# Side-chain swaps in a nanobody against a bacterial stress-response A/B barrel domain-containing protein

Target sequence: MIRHIVMVKLPQEIRAEAVEAIEAGMAPLPGKLSEIKYMDVGANISSSPKAHDLAIVLDFEDEAGLGVFAADPDHKEVVSYIRSRAESISIVDYVL

Starting nanobody, numbered sequentially along the chain: EVQLVESGGGLVQAGGSLRLSCVASGITNGRYLQAWYRQPPGNERDWVATILRSREIYADSVKGRFTVSRDNAKNTLYLQMNSLEPEDTATYYCWDGSNAIWGQGTLVTVSS

Computed backbone of the complex, before any changes:
Amino acid sequence: MIRHIVMVKLPQEIRAEAVEAIEAGMAPLPGKLSEIKYMDVGANISSSPKAHDLAIVLDFEDEAGLGVFAADPDHKEVVSYIRSRAESISIVDYVL
Amino acid sequence: EVQLVESGGGLVQAGGSLRLSCVASGITNGRYLQAWYRQPPGNERDWVATILRSREIYADSVKGRFTVSRDNAKNTLYLQMNSLEPEDTATYYCWDGSNAIWGQGTLVTVSS
């Protein structure tokens, strides 16, 4: 089992709108892609200057499943949205 | 073990209403990401609606007609379907993202 974690930092002016758009883009994916074994999307509640605004957590059986997710057109649309708006994107993948 | 059991499907005339239920048992994780999908006869499974924490998110085809809700005390997810059309005919499935499991489905048939 592989856990894929993405943290996104967004400009304050668009934060609420962008968080909602990312949530909406991610919502259909788990039922479309059986390779997604777990998904959570959570907005930040911390006031720390080090905090990001949103975290996406996904679990996959293996790297093949992660690869199917990475190539999915609907997922790529969400990635494109994030890249065009994010100040920072941080990713970690690790074995459970 | 975690199980999801859908109920409330049946035959209804166009313009009618149905409420689907999905009862969860054996849940060991939080219940913050749950959804409804449907599979029309001979077609691929389509997303219908999601509850993510307190936020409800709908497919465009059902906005304004369907309402997803949750009763945490009963471990039950609901789908209220109003103004039903023949195109809503499908097997409806609930899905739990915290446990990555599907229910067995409940058939909804909307007659003209």
């Amino acid at each position: 089992m592989i856990r894929h974690i993405v943290m996104v930092k967004l400009p304050q002016e668009i934060r609420a709108e962008a968080v909602e758009a990312i949530e909406a883009g991610m919502a259909p994916l788990p039922g479309k892609l059986s390779e997604i074994k777990y998904m959570d999307v959570g907005a930040n509640i911390s006031s720390s200057p080090k905090a990001h605004d949103l975290a996406i957590v996904l679990d996959f059986e293996d790297e093949a499943g992660l690869g199917v997710f990475a190539a999915d057109p609907d997922h790529k649309e969400v990635v494109s949205y994030i890249r065009s708006r994010a100040e920072s994107i941080s990713i970690v993948d690790y074995v459970l | 073990e975690v199980q999801l059991v859908e109920s409330g499907g049946g035959l209804v005339q166009a313009g009618g209403s149905l409420r689907l239920s999905c009862v969860a048992s054996g849940i060991t994780n939080g219940r913050y990401l749950q959804a409804w999908y449907r599979q029309p006869p001979g077609n691929e499974r389509d997303w219908v609606a999601t509850i993510l924490r307190s936020r409800e998110i709908y497919a465009d085809s059902v906005k304004g007609r369907f309402t997803v809700s949750r009763d945490n005390a009963k471990n039950t997810l609901y789908l209220q379907m109003n103004s039903l059309e023949p195109e809503d005919t499908a097997t409806y499935y609930c899905w739990d993202g915290s446990n990555a499991i599907w229910g067995q489905g409940t058939l909804v048939t909307v007659s003209s």

All structures and effects described here come from comparing computed models of the complex, and none has been measured.

## CDR2 and its neighbours at the target's helix and strand

Under Leu52→Asn/Glu56→Ile, the interface is predicted to become stronger. In CDR2, Leu52 only rests against the target's helical Glu23, whereas Asn52 hydrogen-bonds to that glutamate and to the backbone of target strand residue Val41. Binder Arg53 also gains a bond to that backbone, although binder Tyr37 loses its bonds to the target's Pro28 and Gly31. Position 56 makes no lasting contact in either form. An amide plausibly suits this polar spot better than leucine, but neither swap is tested alone. This variant becomes the parent sequence.

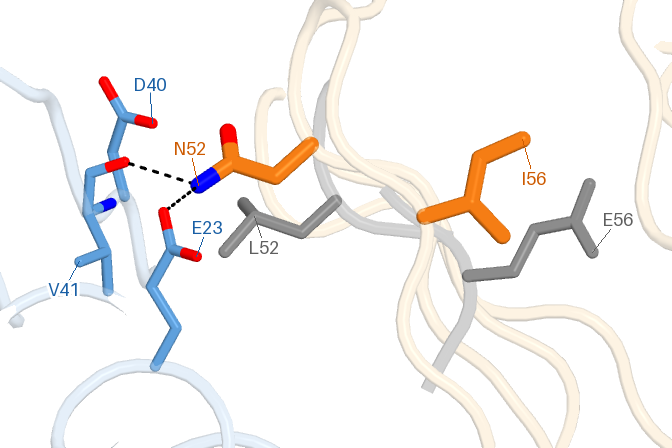
Leu52→Asn/Glu56→Ile, with old side chains in gray, new ones in orange, and target residues Glu23, Asp40 and Val41 in blue. In every panel, a dashed line is a polar contact in that particular model; a bond that most other predictions lack is treated as absent in the text.

There is reason to expect that Leu33→Trp/Asn52→Tyr makes binding much weaker. In CDR1, Leu33 touches only the target's Met39, while Trp33 also reaches Glu23, Ala27 and Val41. Tyr52 keeps the bond to the target's Val41 backbone but exchanges Glu23 for Asp40, and binder Trp95 comes away from target Met39. Two enlarged side chains may crowd the space between helix and strand. The parent sequence is kept.

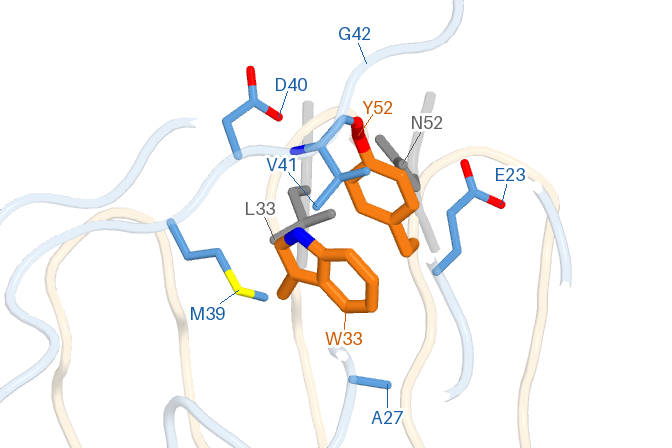
Leu33→Trp/Asn52→Tyr with target residues Glu23, Ala27, Met39, Asp40 and Val41.

The Arg53→Lys variant should, by prediction, bind far less avidly than the parent sequence. Arg53 in CDR2 forms a salt bridge with the target's Asp40 and a hydrogen bond to its Val41 backbone. Lysine holds neither, and binder Asn52 loses target Glu23. Positive charge alone appears insufficient, perhaps because the guanidinium group offers greater reach and more hydrogen-bond donors. Arg53 stays.

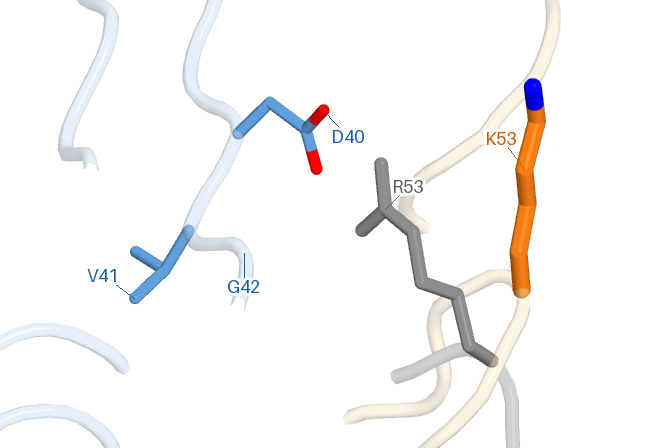
Arg53→Lys with target residues Asp40, Val41 and Gly42.

## CDR1 and CDR3 around the target's Met39

Following Leu33→Thr/Gly97→Glu, the complex shows severely impaired predicted binding. In the parent sequence, Leu33 lies against the target's Met39, and Gly97 in CDR3 pairs with that residue through a backbone-to-backbone hydrogen bond. The variant cannot be placed reliably on the target, so its contacts are unknown and the loss cannot be assigned to either swap. Both are dropped.

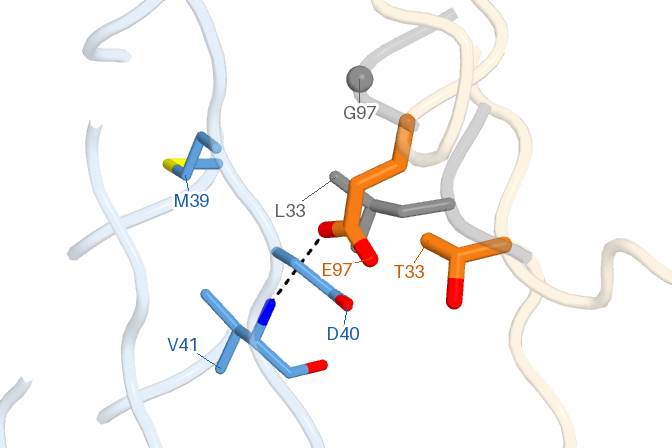
Leu33→Thr/Gly97→Glu with target residues Met39, Asp40 and Val41.

Gly97→Asp is likely a major setback for modelled binding. The backbone bond to the target's Met39 disappears, and the aspartate settles against target Tyr38 with its negative charge close to Asp40. Binder Asn52 and Arg53 also lose the target's Val41 backbone. Charge repulsion probably contributes, and any side chain here may keep the loop from approaching the strand. Gly97 is retained.

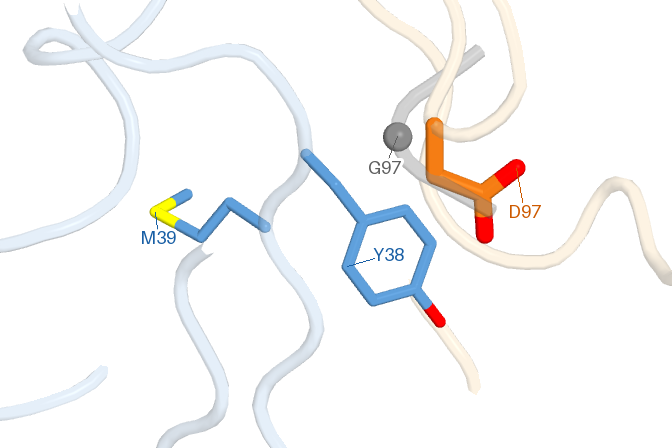
Gly97→Asp with target residues Tyr38 and Met39.

Under Leu33→Tyr, the interface is expected to become stronger. Where leucine meets only the target's Met39, the tyrosine lies along Met39, Asp40 and Val41. A flat ring with a polar tip seems well matched to this partly hydrophobic, partly charged stretch of strand. The gain comes even though binder Asn52 and Arg53 give up their bonds to the target's Val41 backbone. Tyr33 joins Asn52 and Ile56 in the parent sequence.

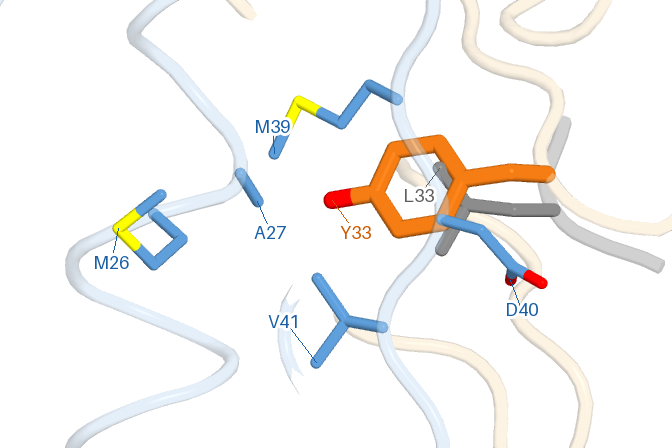
Leu33→Tyr with target residues Met26, Ala27, Met39, Asp40 and Val41.

There is reason to expect that Gly97→Trp weakens binding greatly. Glycine allows CDR3 to bond to the backbone of the target's Met39, whereas the tryptophan variant yields no dependable arrangement of the two chains. Since tryptophan is uncharged, the result suggests that bulk or lost backbone flexibility is enough to cause trouble here. The swap is discarded.

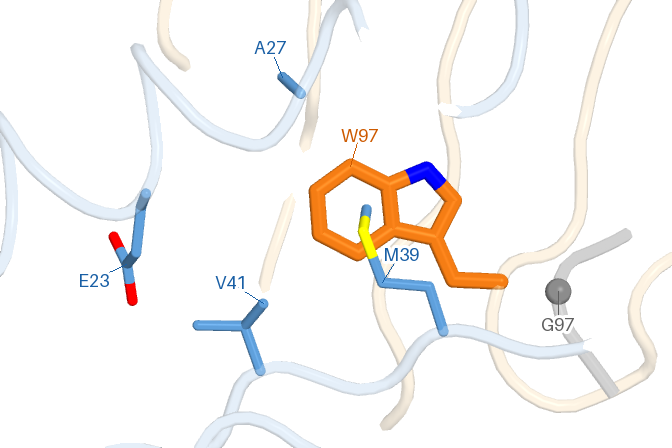
Gly97→Trp with target residues Glu23, Ala27, Met39 and Val41.

The Tyr33→Arg variant is predicted to bind much less avidly than the parent sequence. Arginine forms a salt bridge with the target's Glu23 and still touches Val41, but leaves Met39 and Asp40. The backbone bond from binder Gly97 to target Met39 is lost too, as is the close contact of binder Arg55 with Glu23. The new ion pair apparently cannot make up for a poorer fit along the strand, and Tyr33 remains.

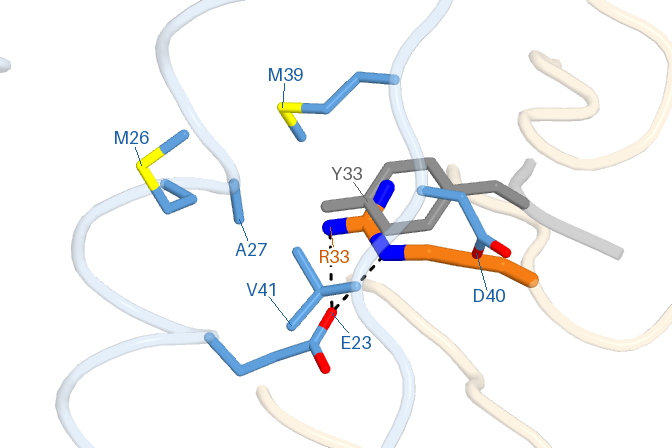
Tyr33→Arg with target residues Glu23, Met39, Asp40 and Val41.

Following Tyr33→Arg/Ala100→Gly, the complex shows impaired computed binding. Here Arg33 lies against the target's Met39 and Val41, without tyrosine's contact with Asp40. In CDR3, Gly100 only grazes the target's Lys37, against which alanine rests, and binder Arg55 loses its salt bridge to target Glu20. The decline is milder than with Tyr33→Arg alone, possibly because the hold on Met39 survives, though the contacts do not show how Gly100 would bring that about. Neither swap is kept.

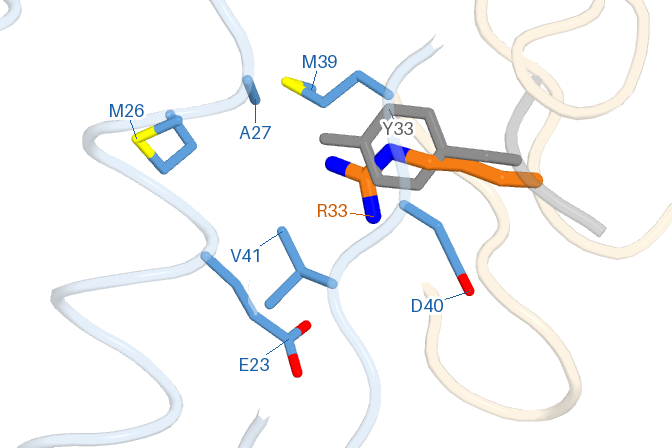
The Tyr33→Arg swap of this variant, with target residues Glu23, Met39, Asp40 and Val41.

## The acidic helix and the adjoining strand

Tyr33→Val/Arg55→His is likely a large setback for predicted binding. Valine hardly reaches the target's Met39, Asp40 and Val41, which tyrosine covers. In CDR2, Arg55 forms salt bridges with the target's helical Glu20 and Glu23. Histidine, shorter and mostly neutral, still touches both and hydrogen-bonds to Glu23, but makes no salt bridge. Either loss could account for the result, and the parent sequence is unchanged.

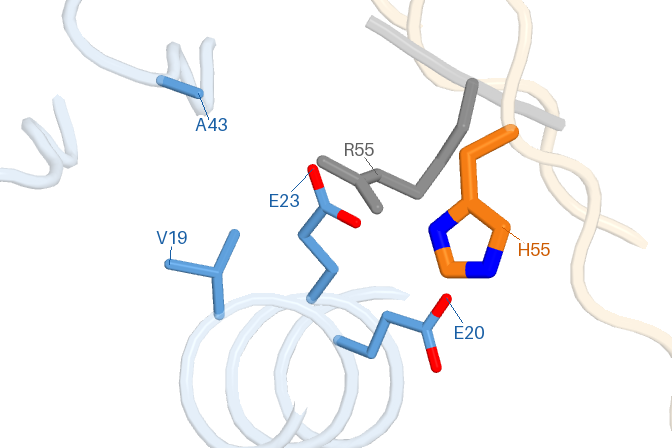
The Arg55→His swap of this variant, with target residues Val19, Glu20, Glu23 and Ala43.

Under Tyr33→Ile, the modelled interface becomes much weaker. Isoleucine touches the same target residues as tyrosine, namely Met39, Asp40 and Val41, and binder Asn52 and Arg53 even regain their bonds to the Val41 backbone. The contacts therefore do not explain the outcome, although a branched aliphatic group may fit the strand less closely than a ring. Tyr33 is retained.

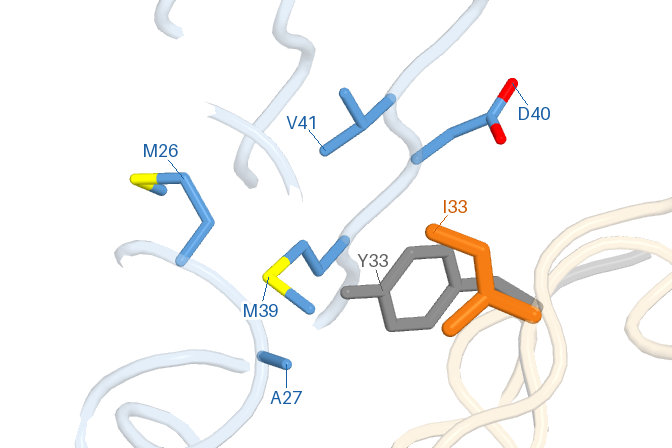
Tyr33→Ile with target residues Met39, Asp40 and Val41.

There is reason to expect that Arg53→Tyr makes binding weaker. Arginine lies against the target's Asp40 and forms a salt bridge with it, while tyrosine finds no lasting partner. The penalty is smaller than that seen earlier for lysine, but both replacements lose Asp40, which suggests that this pairing is what makes arginine useful. The swap is not carried forward.

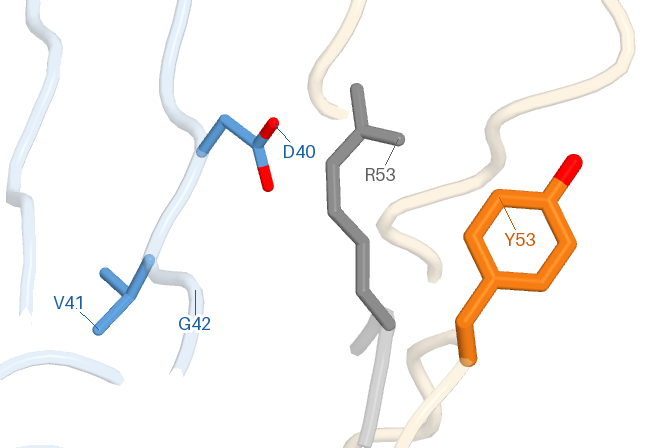
Arg53→Tyr with target residues Asp40, Val41 and Gly42.

The Gly97→Asp/Ala100→Trp variant should bind far less avidly than the parent sequence, according to the prediction. Trp100 spreads over the target's Pro30, Ile36, Lys37 and Tyr38, where alanine meets only Lys37. However, Asp97 loses the backbone bond to target Met39 and makes no stable contact, and binder Trp95 also leaves Met39. Gly97→Asp was already very costly alone, so Trp100 fails to rescue it, but its own effect is unresolved. Both swaps are dropped.

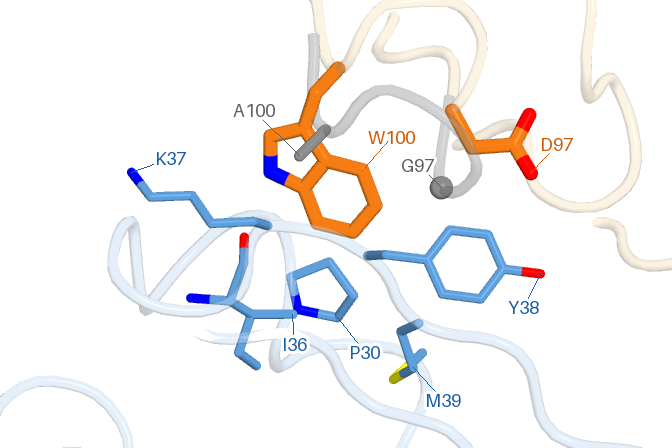
Gly97→Asp/Ala100→Trp with target residues Pro30, Ile36, Lys37, Tyr38 and Met39.

Following Asn52→Gln, the complex shows sharply impaired predicted binding. The amide, now one methylene longer, hydrogen-bonds to the target's Asp40 instead of Glu23. Binder Tyr33 also loses target Val41, and binder Arg55 no longer lies against target Glu20. Tyr52 made the same switch to Asp40, so a short side chain may be needed to address the helix without disturbing its neighbours. Asn52 stays.

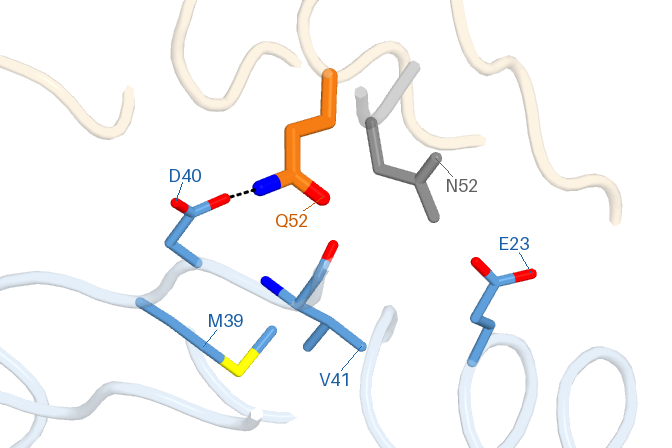
Asn52→Gln with target residues Glu23, Met39, Asp40 and Val41.

Gly97→Phe is likely a severe setback for computed binding. The ring finds hydrophobic partners in the target's Pro30 and Met39, yet the backbone bond to Met39 is gone. Farther away, binder Tyr33 loses target Val41 and binder Asn52 loses target Glu23. Acidic and aromatic replacements alike fare poorly, consistent with a site that needs glycine's close approach to the strand. The parent sequence keeps Gly97.

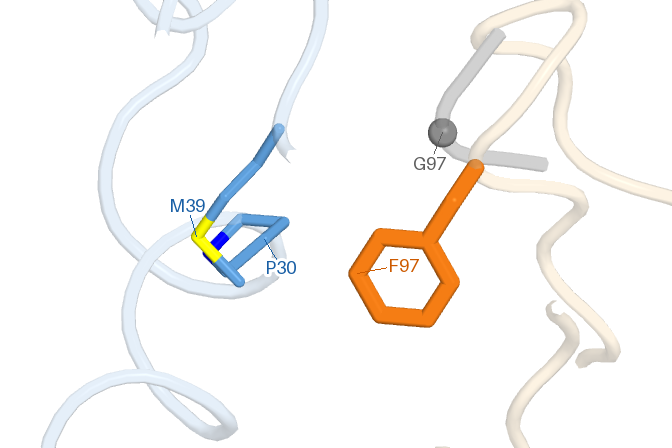
Gly97→Phe with target residues Pro30 and Met39.

Under Ile57→His, the interface is predicted to become much weaker. Ile57 in CDR2 rests on the target's helix at Glu23 and Ala24. Histidine keeps these contacts and extends to Glu20, where binder Arg55 loses its close contact. Binder Asn52 and Arg53 regain the target's Val41 backbone, so the contacts give no clear account of so large a drop. A polar ring may suit this surface less well, or may crowd Arg55. Ile57 is retained.

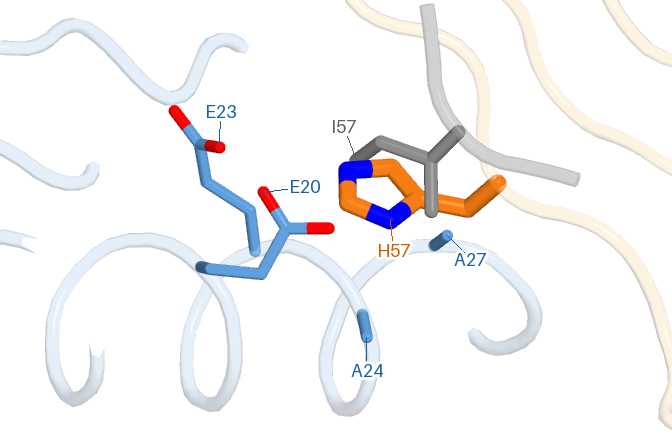
Ile57→His with target residues Glu20, Glu23, Ala24 and Ala27.

## The CDR1 periphery and CDR3

There is reason to expect that Arg31→Met makes binding stronger. Neither residue at this CDR1 position has a lasting contact with the target. Elsewhere, binder Tyr37 gains contact with the target's Pro28, while binder Ile57 loses Ala24. These small shifts do not explain the gain, which may arise indirectly from loop shape or from removal of a charge. Met31 enters the parent sequence.

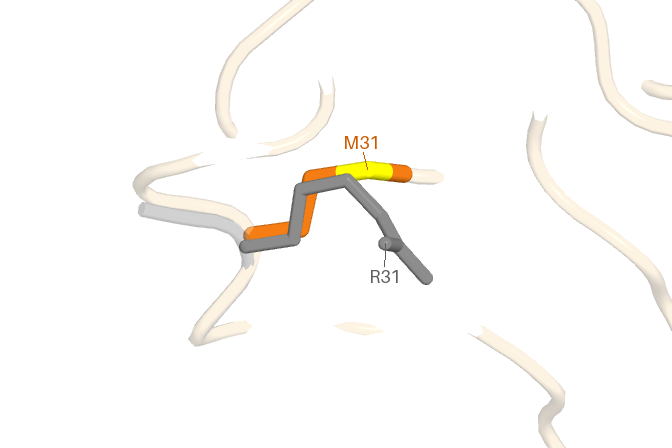
Arg31→Met, with no target residue near enough to be drawn.

The Trp95→Leu/Ala100→Phe variant is expected to bind far less avidly than the parent sequence. Trp95 in CDR3 spans the target's Pro30, Ile36 and Met39, of which leucine reaches only Pro30. Phe100 keeps target Lys37 and adds Ser34 and Ile36, but binder Tyr33 loses target Asp40 and Val41. Poorer coverage of the hydrophobic patch is a plausible cause, although bulk at position 100 could also contribute. Neither swap is kept.

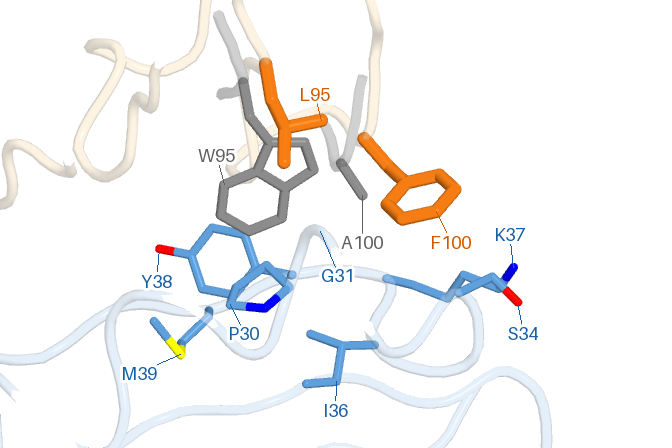
Trp95→Leu/Ala100→Phe with target residues Pro30, Ser34, Ile36, Lys37 and Met39.

## The complex as a whole

The best design carries Arg31→Met/Leu33→Tyr/Leu52→Asn/Glu56→Ile. It is predicted to bind far better than the starting nanobody, and its interface is modelled with confidence.

Final sequence: EVQLVESGGGLVQAGGSLRLSCVASGITNGMYYQAWYRQPPGNERDWVATINRSRIIYADSVKGRFTVSRDNAKNTLYLQMNSLEPEDTATYYCWDGSNAIWGQGTLVTVSS

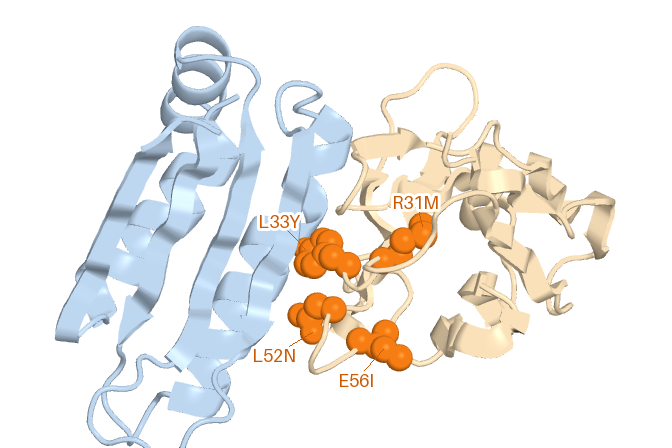
The whole final complex, with the target in pale blue, the binder in pale orange and the side chains that differ from the start as orange spheres.

The predictions favor a binder that holds the target's strand and helix together. Along the strand, they favor binder Tyr33 across target residues Met39 to Val41, Gly97 for the backbone bond to Met39, and Arg53 for the salt bridge to Asp40. At the helix, the preferred arrangement has a short amide, Asn52, bonded to target Glu23 with the nonpolar Ile57 alongside, while binder Arg55 pairs with target Glu20 and Glu23. Binder Trp95 covers the target's Pro30, Ile36 and Met39, and the small Ala100 meets Lys37. Arg55, Trp95 and Ala100 are changed only in combination, so their individual importance is less certain.

The framework residues Tyr37, Trp47 and Trp102, which are never varied, supply aromatic surface against the target's Ala27, Pro28, Pro30 and Gly31. Away from the contact surface, the predictions favor Met31, while Ile56 has no demonstrated benefit of its own.

They disfavor adding a side chain at binder position 97, lengthening residue 52, replacing Arg53 even with lysine, placing histidine at 57, or exchanging Tyr33 for arginine or a β-branched residue. Extra contacts are no guarantee of better predicted binding, particularly when they come at the expense of the backbone pairing with the target's Met39 or the hydrogen bond to its Glu23.